Tuning a nanobody against a HicB-like antitoxin

The target is a bacterial protein containing a HicB-like antitoxin domain. Its binding site pairs a helical face, with small alanines set among charged and aromatic side chains, with a loop whose backbone is available for hydrogen bonding.

Target sequence: MPSSYSYSVILEPQEGGGFTVLVPALPEVVTEGDTEQEALANAEEAIRAVLAYRRDQGRAPPSDAHPEIRYVTVAA

Starting nanobody: QLQLVESGGGLVQAGGSMRLSCAASGSISNIFMGWHRQAPGKQRELVAAIRGVIILYDDSVKGRFTISRDNTKNTVYLQMNSLKVEDTAVYYCARLDLDEDGRWYWGQGTQVTVSS

Modelled complex:
Amino acid sequence: MPSSYSYSVILEPQEGGGFTVLVPALPEVVTEGDTEQEALANAEEAIRAVLAYRRDQGRAPPSDAHPEIRYVTVAA
Amino acid sequence: QLQLVESGGGLVQAGGSMRLSCAASGSISNIFMGWHRQAPGKQRELVAAIRGVIILYDDSVKGRFTISRDNTKNTVYLQMNSLKVEDTAVYYCARLDLDEDGRWYWGQGTQVTVSS
């Protein structure tokens, strides 16, 4: 049974709709989608392409980055 | 089998620009097309790739290199600006069909030499 890998993705809403996709563990990925569902599908295809490249280099898929969201307040 | 023919390489001064082209013998609309490079003594590394709205860039080239394609000509391009000596490498046109065997394949390569 082949392994599966899960990666955190960050969806940044675009002005006018849609999302830009960030994949912290795989910074090579620069993609987007018109809906959340499309953005995630595009991210999956992008991730598969990057993992194929890393495999050609003899590199194992990385662990997820496990990004954390925090807030920092600054004076106006 | 999809044939890939690179062109546009050569000698350029640091800070300069160069455009690489790769003509494919068939449709590229449903596969990743892109560029890998190999500098002396290093492994071949991904530079950029494109499939539809999906774009990949190595961090070292983001903001300096732009990948694009023309599906009607089955051609992919790499515009390289602000070139650095460390960009010196053989640049390979590359393809990946995730519905085939999920492996990258490369053309013969074109030399890009960036002089200071």
């Amino acid at each position: 049974m082949p392994s599966s890998y899960s990666y955190s993705v960050i969806l940044e809403p675009q002005e006018g709709g849609g999302f830009t996709v960030l994949v912290p563990a795989l910074p090579e990925v620069v993609t987007e989608g018109d809906t959340e569902q499309e953005a995630l599908a595009n991210a999956e295809e992008a991730i598969r392409a990057v993992l194929a490249y890393r495999r050609d280099q003899g590199r194992a898929p990385p662990s997820d980055a496990h990004p954390e969201i925090r807030y920092v307040t600054v004076a106006a | 089998q999809l044939q890939l023919v690179e062109s546009g390489g050569g000698l350029v001064q640091a800070g300069g620009s160069m455009r690489l082209s790769c003509a494919a013998s068939g449709s590229i609309s449903n596969i990743f097309m892109g560029w890998h490079r190999q500098a002396p003594g290093k492994q071949r590394e991904l530079v950029a790739a494109i499939r539809g709205v999906i774009i990949l860039y190595d961090d070292s080239v983001k903001g300096r290199f732009t990948i694009s394609r023309d599906n009607t000509k089955n051609t992919v391009y790499l515009q390289m600006n602000s070139l650095k000596v460390e960009d010196t490498a053989v640049y390979y046109c590359a393809r990946l069909d995730l519905d085939e065997d999920g492996r990258w394949y490369w053309g013969q390569g074109t030399q890009v030499t960036v002089s200071s």

Every structure and binding outcome here comes from computation, not experiment. Residues are numbered sequentially along each chain, without an antibody numbering scheme.

The nanobody's CDR2 runs along the target loop, with binder I55 and Y57 pairing backbone to backbone with target V30 and E28. Binder R51 forms a salt bridge to target E45 on the helix, while CDR3 covers target R48, A49, A52 and Y53. Each step makes two swaps in the parent, the best nanobody so far.

Step 1 tries R51S with I55T, and the variant is predicted to bind far more weakly. The model cannot place it reliably on the target. Serine cannot reproduce arginine's salt bridge to target E45, a plausible cause, while threonine could in principle keep the backbone bond to target V30.

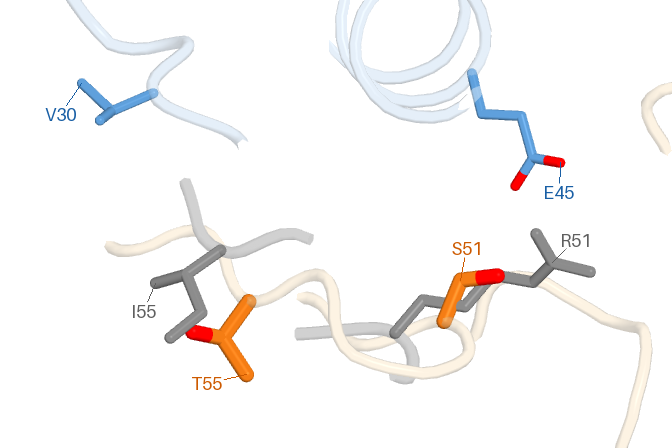
I55T and R51S near target V30 and E45, with old side chains gray, new ones orange and target residues blue. These views use one predicted model apiece and draw its polar contacts as dashes; some don't hold up in repeat predictions, and the text doesn't count them.

Step 2 combines I55P and R103W. Predicted binding is much weaker, with no dependable binding geometry. Proline lacks an amide hydrogen and constrains the chain, so it may disrupt the pairing with target V30. Tryptophan removes a positive charge that sits near target R55, but any benefit is hidden.

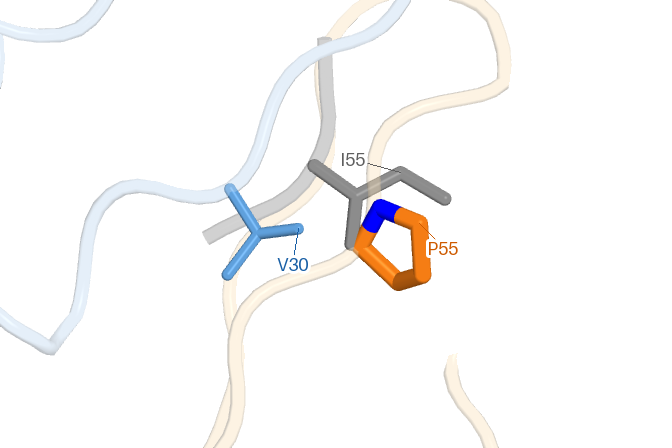
I55P beside target V30.

With R51H and L96F, step 3 is predicted to bind far more weakly. Histidine reduces the salt bridge with target E45 to a hydrogen bond. Phenylalanine keeps leucine's contacts with target A49 and A52 and adds R48, and binder F32 reaches target A46. Yet CDR2 loosens: binder I54 loses target E45 and A46, and the backbone bond to target V30 disappears. The added packing apparently cannot make up for this.

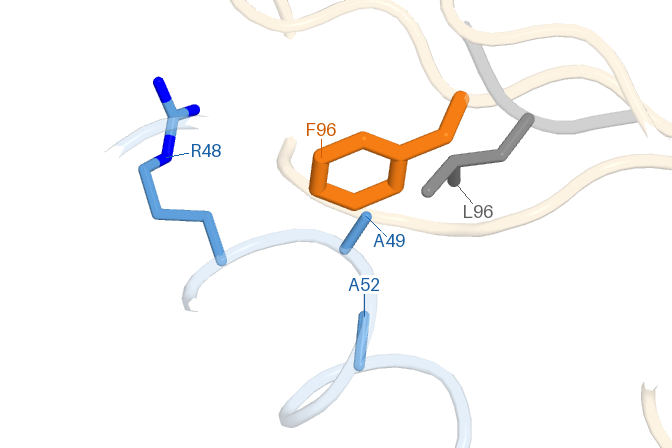
L96F among target R48, A49 and A52.

Step 4, I55L plus W104K, is predicted to bind more weakly. Leucine keeps the backbone bond to target V30 and, along with binder Y57, now rests against that residue. The likelier trouble is the loss of tryptophan, which covers target A52 and Y53 and hydrogen-bonds to the A49 backbone. Lysine only grazes target D56, and binder L96 and L98 also lose helix contacts.

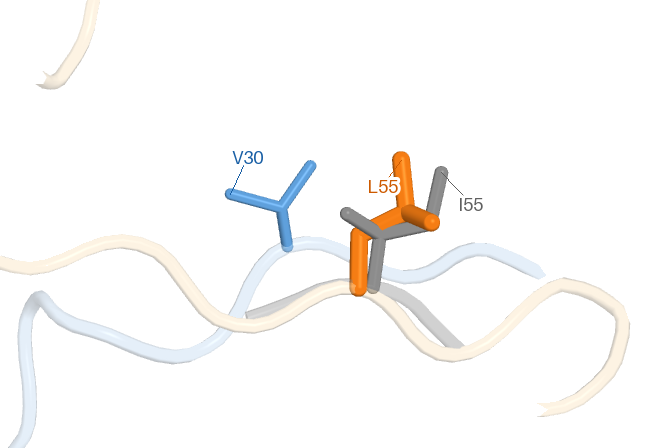
I55L next to target V30.

In step 5, R51S and V53F give much weaker predicted binding, and the variant's placement is uncertain. The bridge to target E45 again loses its positive partner, while a bulky ring replaces the valine that touches target E32. Either swap could contribute.

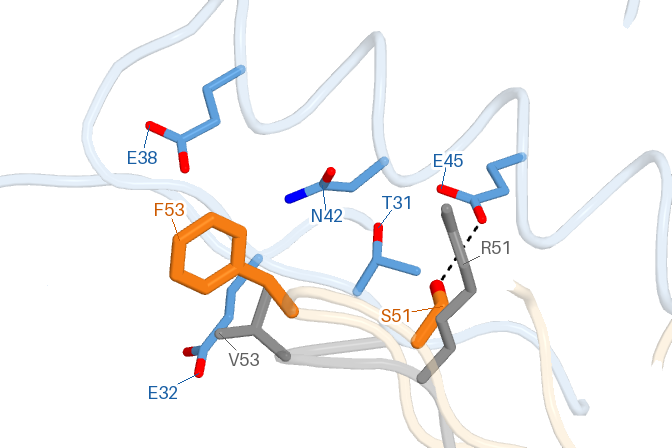
V53F and R51S with target T31, E32, E38, N42 and E45.

Step 6 pairs R51W with R103H and is predicted to bind far more weakly. There is no trustworthy complex to inspect. Tryptophan offers target E45 bulk but no charge, which suggests that size cannot stand in for the salt bridge. The effect of histidine cannot be separated out.

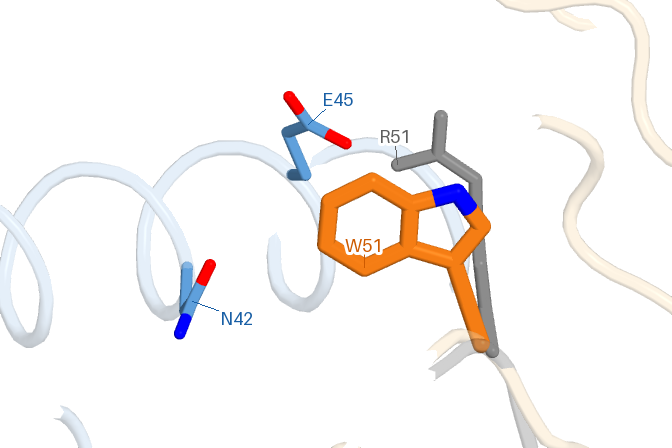
R51W near target N42 and E45.

L98W and W104S make up step 7, where the nanobody is expected to bind much more weakly and finds no convincing fit. In the parent, L98 lies against target E45 and R48, and W104 against target A52 and Y53. Tryptophan may crowd the first spot, while serine probably leaves the second uncovered.

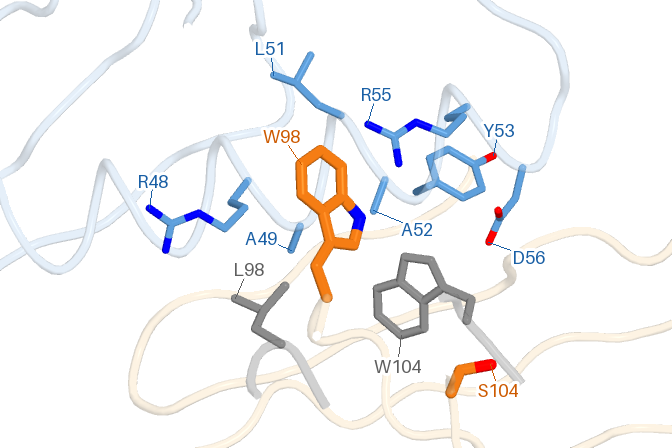
L98W and W104S along the target helix, including R48, A49, A52 and Y53.

Step 8 brings R51I and Y57F, and predicted binding is far weaker, with the arrangement unresolved. Binder Y57 holds target E28 through its backbone, which phenylalanine should also manage. Suspicion therefore falls more on isoleucine, which cannot complement the charge of target E45.

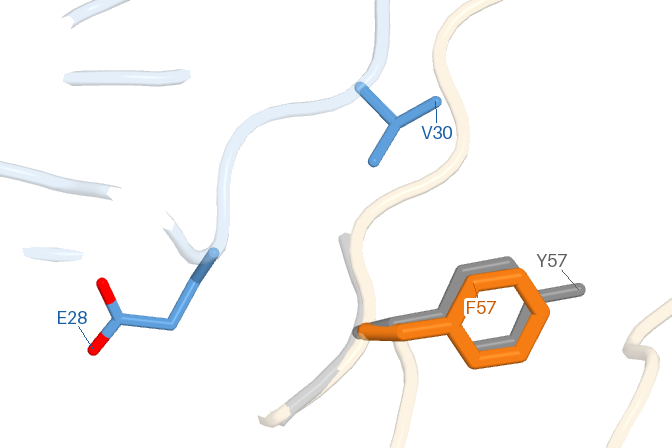
Y57F near target E28 and V30, with the variant laid onto the parent's pose.

The step 9 variant, I55T with L56Y, is predicted to bind far more weakly and cannot be positioned with confidence. Binder L56 nestles among target V29, A46 and V50, a nonpolar patch between loop and helix. Tyrosine may be too large or polar there, though threonine could also disturb the neighboring backbone pairing.

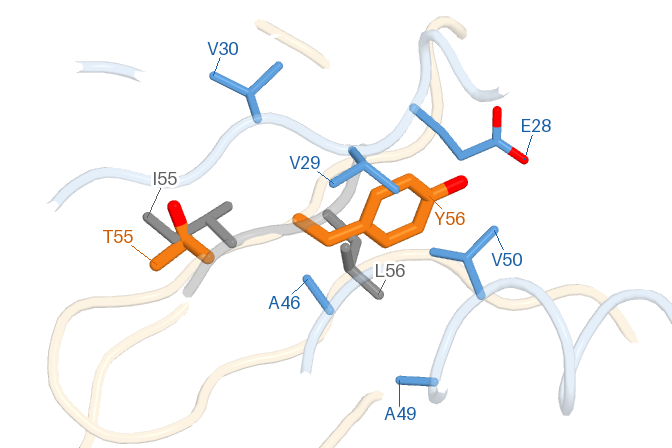
L56Y and I55T with target E28, V29, V30, A46, A49 and V50.

Step 10 introduces D99E and G102E, and the result is predicted to bind more tightly. Binder position 99 makes no lasting target contact before or after. At 102, glutamate keeps glycine's backbone hydrogen bond to target R55 and adds packing and a salt bridge with target R48. That charge pairing is the likely explanation, although the swaps are not tested separately. Both carry forward into the new parent.

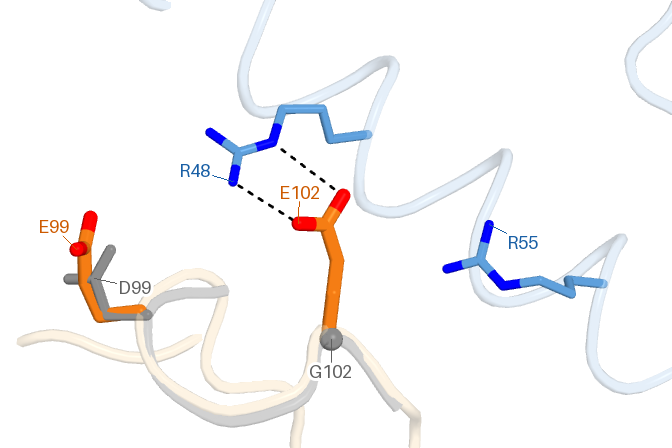
G102E and D99E with target R48 and R55.

Step 11 adds I54L and L98T, giving a design predicted to bind far more weakly than this parent. Leucine at 54 still touches target T31 and N42 but lets go of E45 and A46. Threonine at 98 makes no stable contact where leucine lay along the helix. Binder L96 also loses target A52, and binder E102 its packing against target R48. A new contact between binder F32 and target A46 seems too little to offset losses in both CDR2 and CDR3.

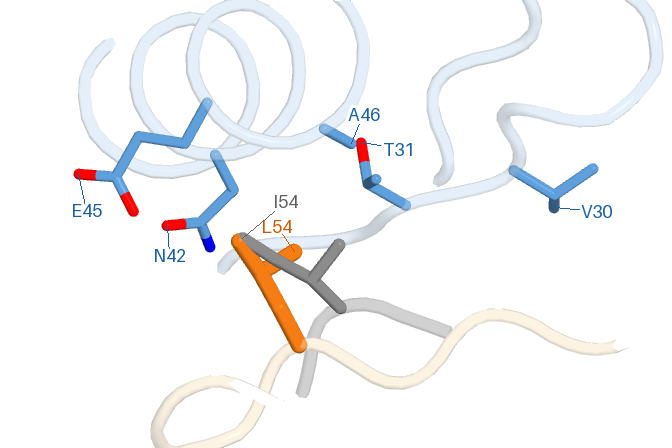
I54L among target V30, T31, N42, E45 and A46.

With R51K and R103E, step 12 is predicted to bind more tightly. Lysine preserves the salt bridge to target E45, unlike the earlier replacements there, supporting the idea that positive charge matters. Binder position 103 goes from brushing target D56 to placing a like charge near it, so the contacts do not explain the gain. This variant becomes the parent.

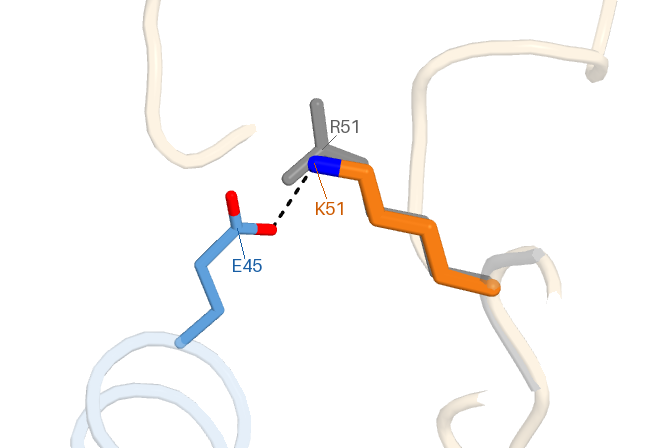
R51K beside target E45.

Step 13 tests F32W and I54Y. Binding is predicted to be much weaker, and no reliable complex emerges. In the parent, F32 meets target E45 and A49, and I54 fits against target T31, N42, E45 and A46. Enlarging both may overfill the space against the helix.

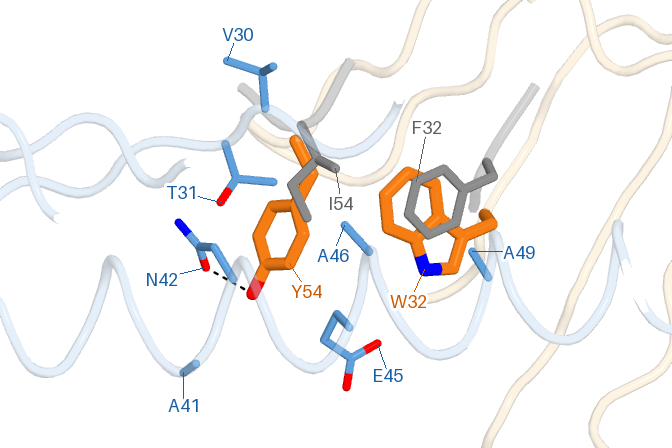
I54Y and F32W with target residues including T31, N42, E45, A46 and A49.

In step 14, F32H and I55F yield a nanobody predicted to bind more tightly. Histidine retains the contacts with target E45 and A49 and adds a hydrogen bond to E45. Phenylalanine keeps the backbone bond to target V30 and adds packing there. Elsewhere, binder L46 and K51 settle against target E28 and E45 respectively, and binder E102 gains a salt bridge to target R55 while losing its packing with R48. Binder I54 loses target T31, and binder L56 loses target A46. Either swap may drive the net gain, and both join the parent.

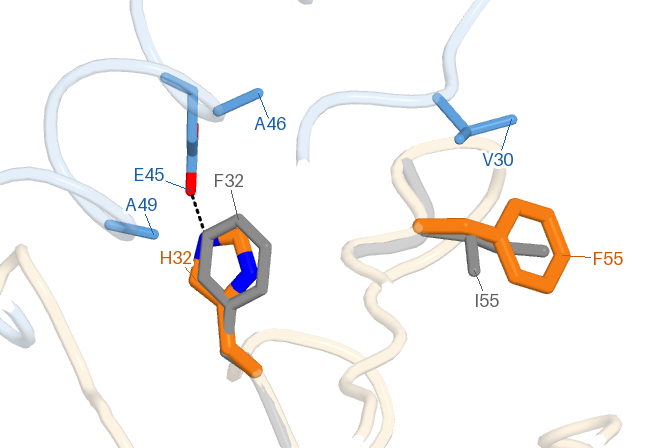
F32H and I55F with target V30, E45, A46 and A49.

Step 15, H32Q with I54L, is predicted to bind far more weakly, leaving the new contacts uncertain. Glutamine can hydrogen-bond but lacks the ring that lies against target E45 and A49. Leucine at 54 again accompanies a large loss, hinting that isoleucine's branching suits this surface.

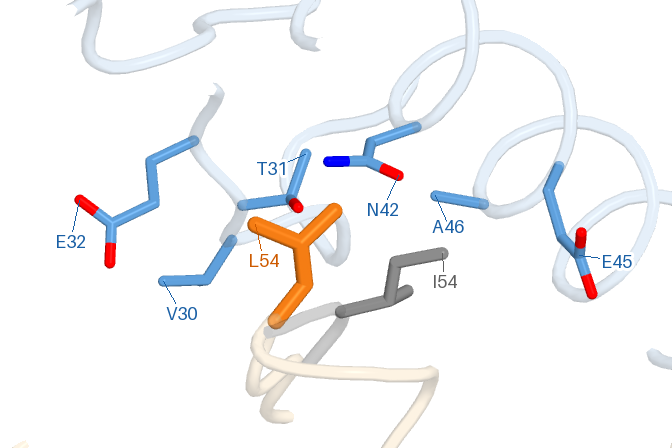
I54L near target T31, N42, E45 and A46, with the variant laid onto the parent's pose.

Step 16 makes Y57E and L96D, and predicted binding is far weaker, without a credible placement. Glutamate brings negative charge to the position paired with target E28, while aspartate replaces a leucine covering target A49 and A52. Repulsion and the cost of burying a charge are both plausible causes.

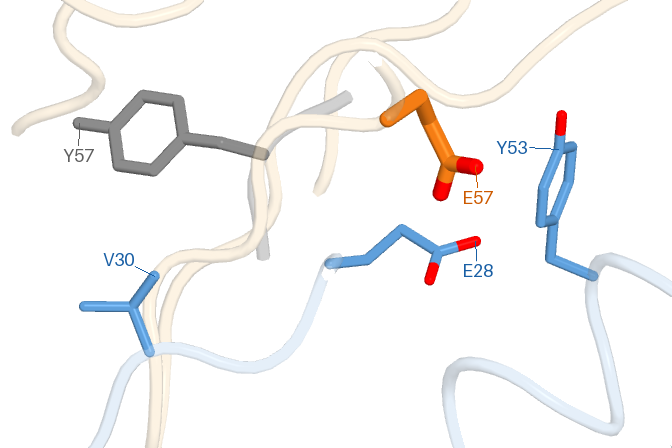
Y57E near target E28, V30 and Y53, with the variant laid onto the parent's pose.

The best design is the one from step 14, carrying F32H, R51K, I55F, D99E, G102E and R103E. Its interface is modelled with confidence, and it is predicted to bind far more tightly than the starting nanobody.

Final sequence: QLQLVESGGGLVQAGGSMRLSCAASGSISNIHMGWHRQAPGKQRELVAAIKGVIFLYDDSVKGRFTISRDNTKNTVYLQMNSLKVEDTAVYYCARLDLEEDEEWYWGQGTQVTVSS

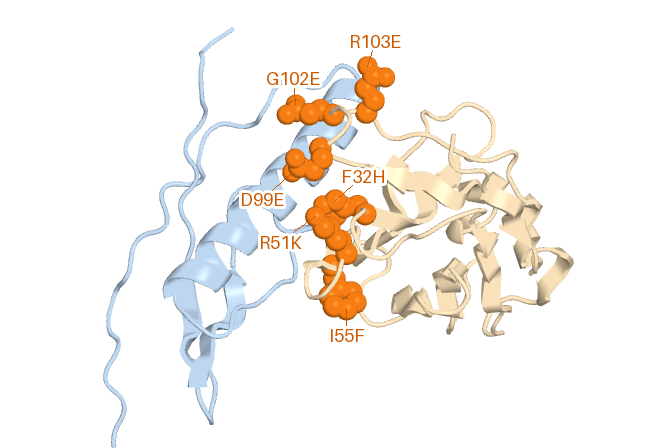
The final complex, with the target pale blue, the binder pale orange and side chains that differ from the start as orange spheres.

The predictions favor a binder that pairs its backbone at 55 and 57 with the target loop and covers the helix with well-fitted nonpolar side chains: isoleucine at 54, leucines at 56, 96 and 98, and tryptophan at 104. Phenylalanine suits 55, and framework residues Q43, R44 and L46 extend the interface to target Y53 and Q57. Around this core, they favor a positive residue at 51 and a modest ring such as histidine at 32 for target E45, plus glutamate at 102 for target R48 and R55.

Because the swaps come in pairs, these preferences remain inferences. Still, the predictions argue against removing the charge at binder position 51, putting proline at 55, giving up the tryptophan at 104, or making the snug aliphatic positions bulkier or more polar.